Side-chain edits in a minibinder against a Thermosporothrix hydrolase

The binder covered a surface of an alpha/beta superfamily hydrolase from Thermosporothrix where helices bearing charged and nonpolar side chains adjoin a group of largely polar loops.

Target sequence: MASTMQRLPITGYQGEPVPHKFFCQDHTTEHLAFIFPGQGYTTDHPLLYFSTMLLQHAGADVLCVDYNKRANFETLAPDDVLRCIREDALAASRAALQQRAYKRLTLIGKSLGTIVMSQLFADITFEGTLQAIWLTPVLRDPIFRALLHEKERSLLVIGDKDHYYDARLVQEFQAQTTDQVMLVPGADHSLQLGNDAPGSLRVLAQVMERMDQFLKRA

Starting minibinder, 67 residues: MKTEEELLKILKNRAEAAEKQILKILREAIENNWSEKEKEEGFERIILILAVMGDITYDIKKRIERL

Predicted starting complex, target first:
Amino acid sequence: MASTMQRLPITGYQGEPVPHKFFCQDHTTEHLAFIFPGQGYTTDHPLLYFSTMLLQHAGADVLCVDYNKRANFETLAPDDVLRCIREDALAASRAALQQRAYKRLTLIGKSLGTIVMSQLFADITFEGTLQAIWLTPVLRDPIFRALLHEKERSLLVIGDKDHYYDARLVQEFQAQTTDQVMLVPGADHSLQLGNDAPGSLRVLAQVMERMDQFLKRA
Amino acid sequence: MKTEEELLKILKNRAEAAEKQILKILREAIENNWSEKEKEEGFERIILILAVMGDITYDIKKRIERL
């Protein structure tokens, strides 16, 4: 009951290879998950590292779209970042979807990666069950409109000390889907309680438990 | 490992690039007499540029705090 890491031939932004990790189960699976990282928050950071592990343990093939590991990523002008993450994510998503006949898709986006998720709903067609997990999302339109449109299959996770936190927008979403929000008191944009390491680890465990519960609803 | 000065320079350069990109969008809207739909898409693009700058700023702040 193991998965192996592979690299797929994926050409993305500016015709360059897309940095990625593709974890394939050693058995047939119908479940694929995508992980979309932030600007500096990578798929090796705790929240996404354990999200990847959670999905692997649930039996999914997992694609980590590591656009933020491009050598030039932190020098890109912001509009070029938007083009880069959209092109890389679309190319990587299409390549991964070709690997097996998947019937279930899970999208997990962290901060900047939630912009990718909002765009991907328009850019790909998937004829199966889809769930989305929005971790510390850019809680602004058009991302918030996409979150609302997908409310029945979405989990929102955000701290009330996050610079994107907007109490009005969270309350609006929560009023429509009360059991699909995890608001973390005191948590920042990394879902951490400042420098409180034990408290932050407890938050991480609670987030993983909530995601696991959400995934089992599909 | 980058110094605080190098990190602040990265932030400055990206902020200046963001300003240039936003002003270009605004100039194009005026010069090309954009439709209402095109203007809406332009404002959303500006909002997204600013959101990217927010994430860049947060990342640089956290990296400086670890120095």

All structures, and all judgments of whether binding rose, fell or held, came from computation rather than experiment. Each design made two edits to the template, the best sequence so far, which met the target mainly through helices 1 and 2.

Swapping in R14Y and R63Y left design 1 a far weaker predicted binder. Binder Arg14 had hydrogen-bonded to the target backbone at Phe73, Glu74 and Leu76, and binder Arg63 had formed a salt bridge with Glu74. The variant could not be placed reliably, so the tyrosines' contacts were unknown.

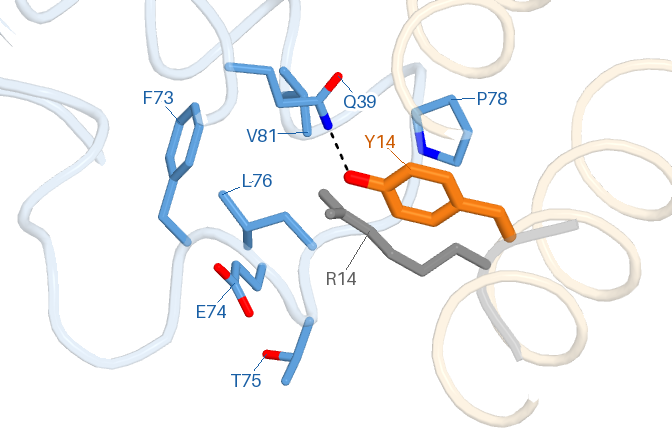
R14Y, with the old side chain gray, the new one orange, and target residues, including Phe73, Glu74 and Leu76, blue. These views use one predicted model apiece and draw its polar contacts as dashes; a bond that most other predictions lack is treated as absent in the text.

When R14N and I56Y were applied in design 2, computed binding fell sharply. The short asparagine lost the arginine's backbone hydrogen bonds. Binder Tyr56 kept isoleucine's contact with target Gln39 and added a bond to the Glu74 backbone. Either edit could have been responsible.

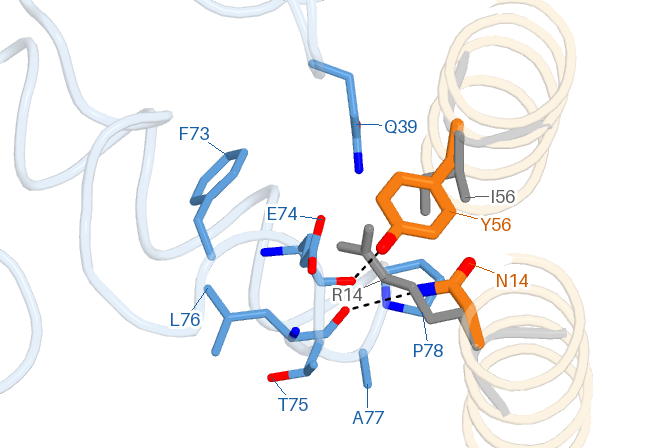
R14N and I56Y near target Gln39, Glu74 and Leu76.

According to the prediction, design 3, with R14Q and Q21A, bound worse than the template. Binder Gln14 retained backbone bonds to target Glu74 and Leu76, though not Phe73. Alanine, lacking glutamine's reach and amide, gave up target Ala77 and the bond to the Asp79 backbone.

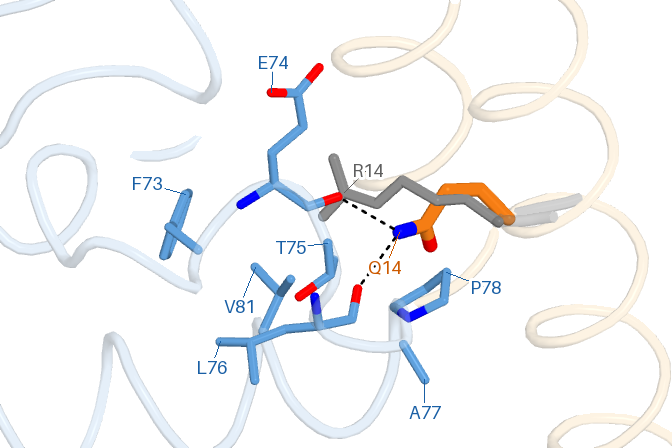
R14Q beside target Phe73, Glu74 and Leu76.

With R14Q and D55E, modelled binding came out stronger, and design 4 became the template. On helix 2, Asp55 had hydrogen-bonded to target Ser111, His189 and the Gln39 backbone. Glutamate, one methylene longer, bonded to Tyr164 and His189 and lay against Leu112. Since Gln14 behaved as in design 3, this reach plausibly helped, although D55E was not tested alone.

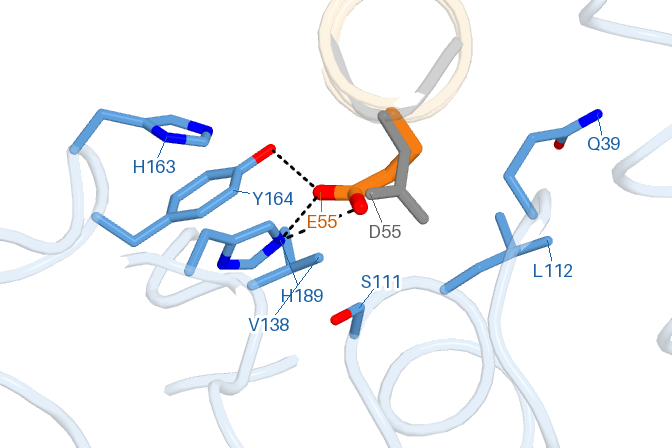
D55E among target Ser111, Leu112, Tyr164 and His189.

Design 5, testing I49V and A51E, was predicted to fall behind the new template. Valine preserved contact with target Asp79. Binder Glu51 reached target Val138 and Arg140 and bonded to Tyr164, while binder Glu55 lost its own bond there, suggesting that the two carboxylates competed.

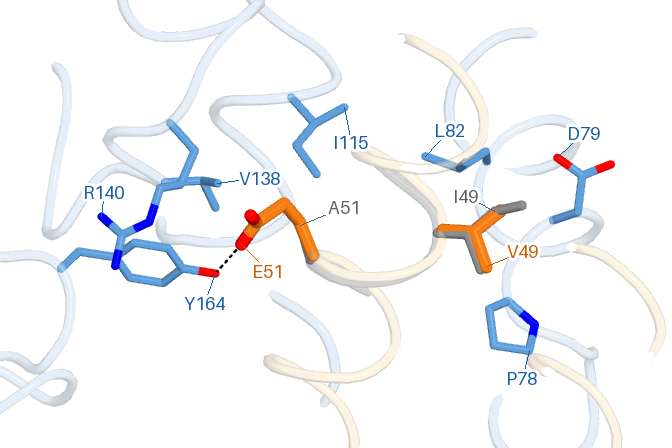
A51E and I49V near target Asp79, Arg140 and Tyr164.

Introducing R45E and E55Y made design 6 a much weaker binder in the model. Charge reversal at binder position 45 removed a salt bridge to target Asp79. The tyrosine nestled among the target's loops but traded glutamate's bonds to Tyr164 and His189 for backbone bonds at Ser111 and Val138.

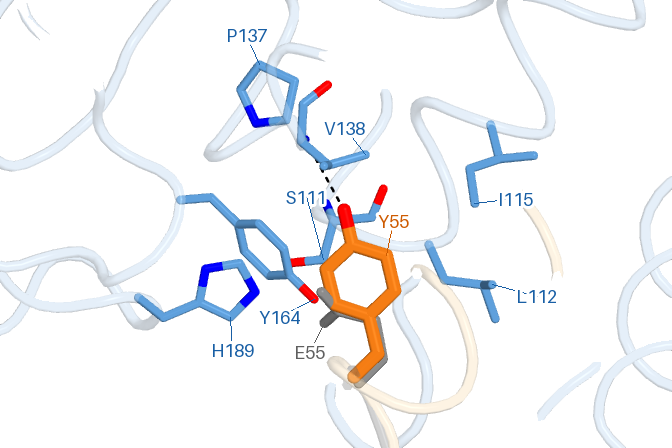
E55Y among target Ser111, Val138, Tyr164 and His189.

When design 7 applied Q14Y and E44M, predicted binding went down. Tyrosine kept the backbone bond to target Glu74 but not Leu76. Methionine rested on target Pro142 but, being uncharged, could not keep glutamate's salt bridge with Arg145.

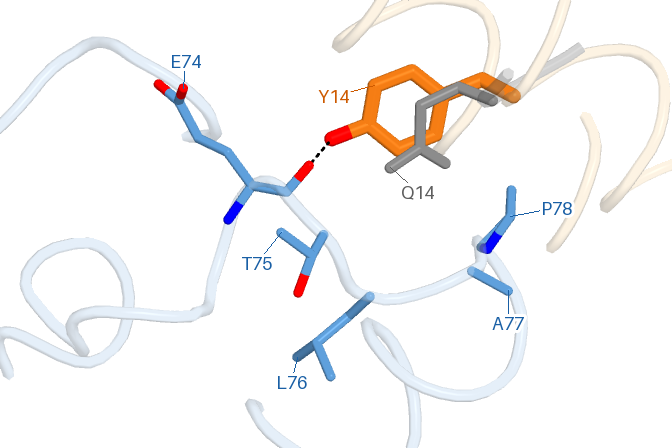
Q14Y beside target Glu74 and Leu76.

By the calculation, design 8, carrying Q14N and F43L, bound about as well as the template, which was retained. Binder position 43 made no lasting target contact before or after. Asparagine lost both of glutamine's backbone bonds, suggesting that these mattered little here.

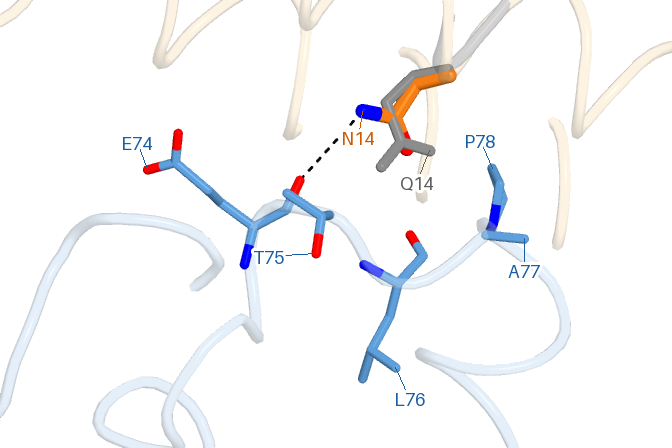
Q14N near target Glu74, Leu76 and Pro78.

With Q21H and R45W, computed binding was weaker in design 9. Histidine hydrogen-bonded to target Asp79 but left Ala77. Tryptophan lay against target Leu82 and Arg83, removing a positive charge near the latter, but perhaps the lost Asp79 salt bridge counted for more.

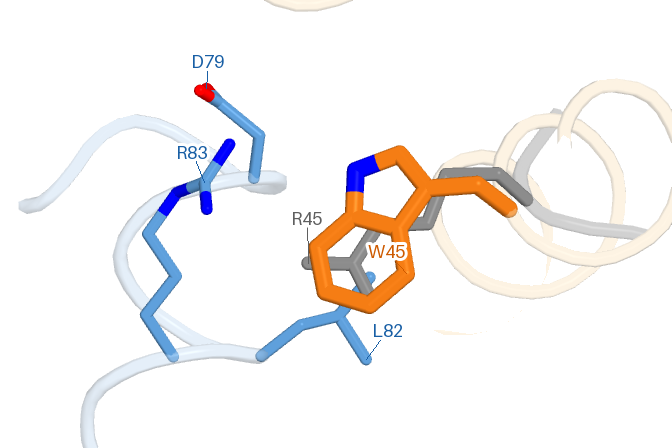
R45W beside target Asp79, Leu82 and Arg83.

Design 10, testing L48Q and E55Q, was expected to trail the template by far. Binder Gln48 exchanged contact with target Pro142 for a bond to Asp141, bringing a polar side chain against nonpolar Leu82. The binder's neutral Gln55 still bonded to target His189 but lost Tyr164 and Leu112.

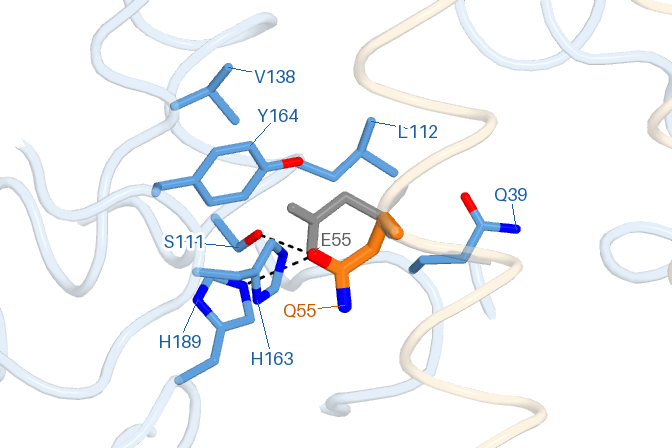
E55Q among target Leu112, Tyr164 and His189.

Swapping in I49K and E55L left design 11 a far poorer predicted binder. Lysine paired with target Asp79, but binder Arg45 lost that same salt bridge. Leucine touched target Leu112, Val138 and Tyr164, yet had no polar group to replace glutamate's hydrogen bonds.

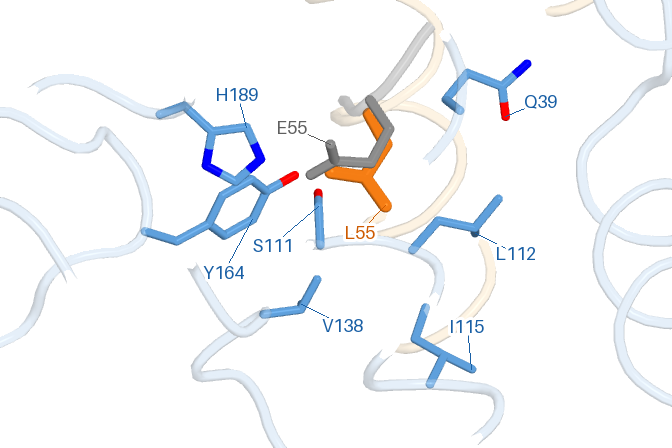
E55L among target Leu112, Val138 and Tyr164.

Once M53I and E55G were applied in design 12, modelled binding declined. Isoleucine sat against target Pro78 as methionine had. Glycine merely grazed target Gln39, losing all of glutamate's interactions, and may also have loosened helix 2.

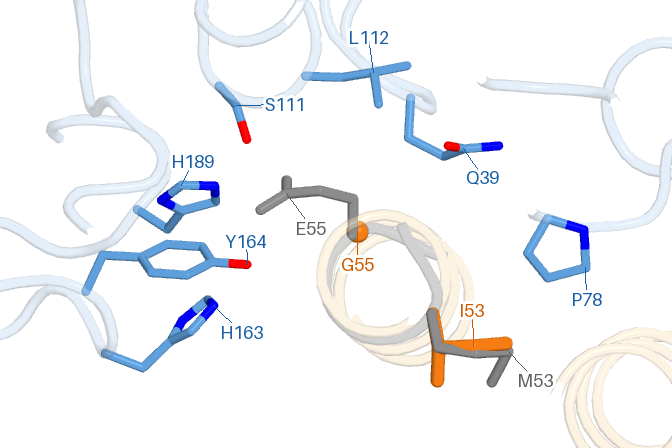
E55G and M53I near target Gln39, Pro78 and His189.

According to the prediction, design 13, with R45L and L48F, bound less well than the template. Phenylalanine extended the nonpolar contact from target Leu82 and Pro142 to Ile115 and Ile143. Binder Leu45, however, forfeited the salt bridge to target Asp79, which may have outweighed the added packing.

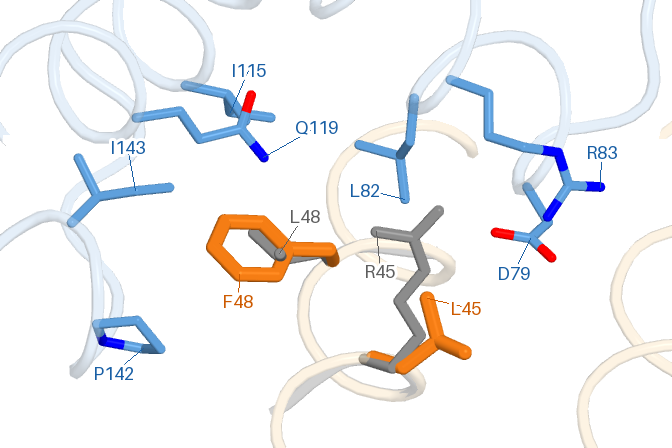
L48F and R45L near target Asp79, Leu82 and Ile143.

With I47M and R63D, predicted binding in design 14 came out about equal, and the template stood. Methionine settled against target Asp141, while binder position 63 lost its salt bridge to target Glu74. Either that bridge was dispensable or the changes offset each other.

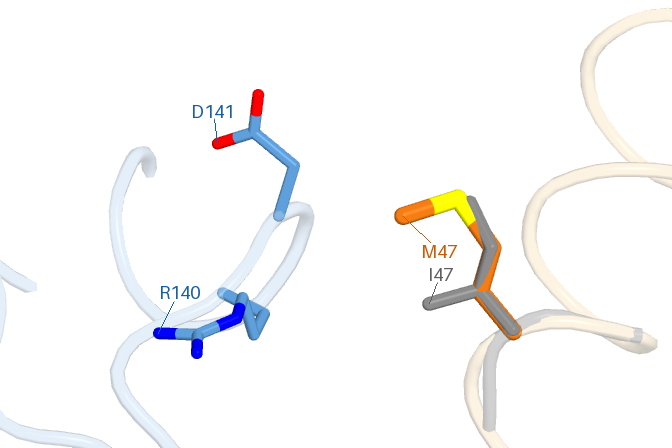
I47M beside target Arg140 and Asp141.

Design 15, testing Q21K and V52N, was computed to lag far behind the template. Binder Val52 had fitted against target Pro78, Val81 and Leu82. Asparagine bonded to the Pro78 backbone but packed only against Val81, probably a poor exchange on a nonpolar patch. Lysine also lost glutamine's backbone bond to target Asp79.

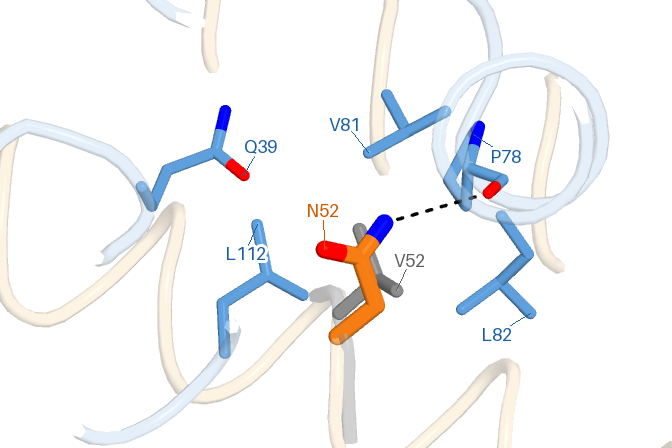
V52N against target Pro78, Val81 and Leu82.

Introducing Q14E and V52L made design 16 a much weaker predicted binder. Glutamate lost glutamine's backbone bonds and brought negative charge near target Glu74. Leucine touched the same target residues as valine, so any penalty for its size was not apparent from those contacts.

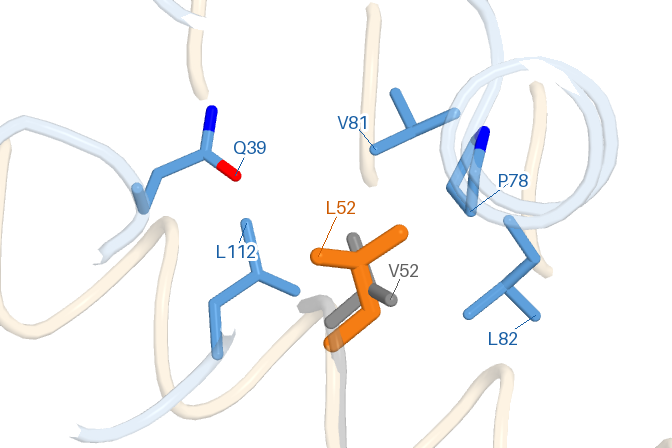
V52L against target Pro78, Val81 and Leu82.

When K2Y and E55T were applied in design 17, computed binding dropped. Position 2, in a binder loop, only brushed target Glu74 either way. Threonine bonded to target Gln39 and kept Leu112 but no longer engaged Tyr164 or His189, the likelier cause.

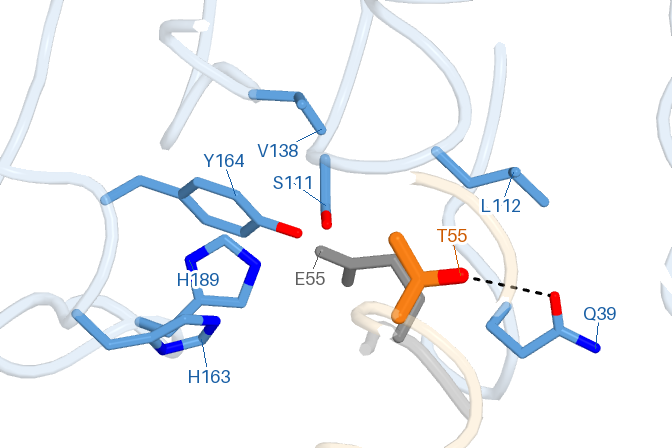
E55T among target Gln39, Leu112, Tyr164 and His189.

According to the prediction, design 18, with I10L and F43K, bound better than the template and replaced it. On helix 1, Leu10 lay against target Glu74, which isoleucine had scarcely reached. Binder Lys2 gained a salt bridge to that glutamate, while binder Gln14 lost its backbone bond there. Binder Lys43 made no persistent target contact, though an indirect contribution could not be excluded.

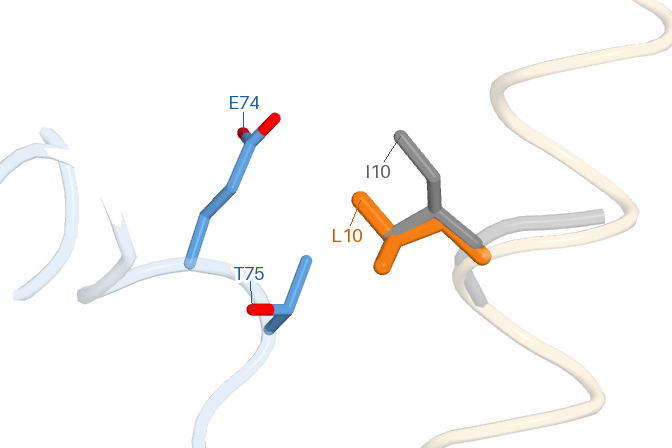
I10L beside target Glu74 and Thr75.

Design 18 was the best overall. It carried I10L, R14Q, F43K and D55E, had a confidently modelled interface, and was predicted to bind far better than the start.

Final sequence: MKTEEELLKLLKNQAEAAEKQILKILREAIENNWSEKEKEEGKERIILILAVMGEITYDIKKRIERL

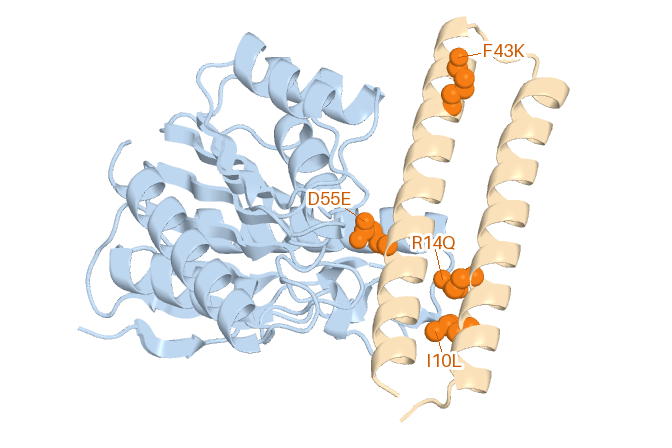
The final complex, with the target pale blue, the binder pale orange, and side chains differing from the start as orange spheres.

Because edits came in pairs, the preferences at single positions remained inferences. The predictions most consistently favored glutamate at binder position 55, bonding to target Tyr164 and His189; designs with shorter, neutral or aromatic residues there all fared worse. Elsewhere on helix 2, they favored Arg45 paired with target Asp79, and moderately sized nonpolar residues, Leu48 and Val52, on the patch around target Leu82. Binder Ile56 met target Gln39, and the unedited Tyr58 met target His189 and Ser190.

On helix 1, the predictions favored Gln21 bonding to the backbone of target Asp79, and Leu10 against target Glu74, with binder Lys2 supplying an opposite charge. Binder position 14 accepted glutamine or asparagine. They argued against tyrosine or glutamate at 14, a polar or larger residue at 52, loss of the positive charge at 45, and new side chains at 49 or 51 that vied for a neighbour's partner.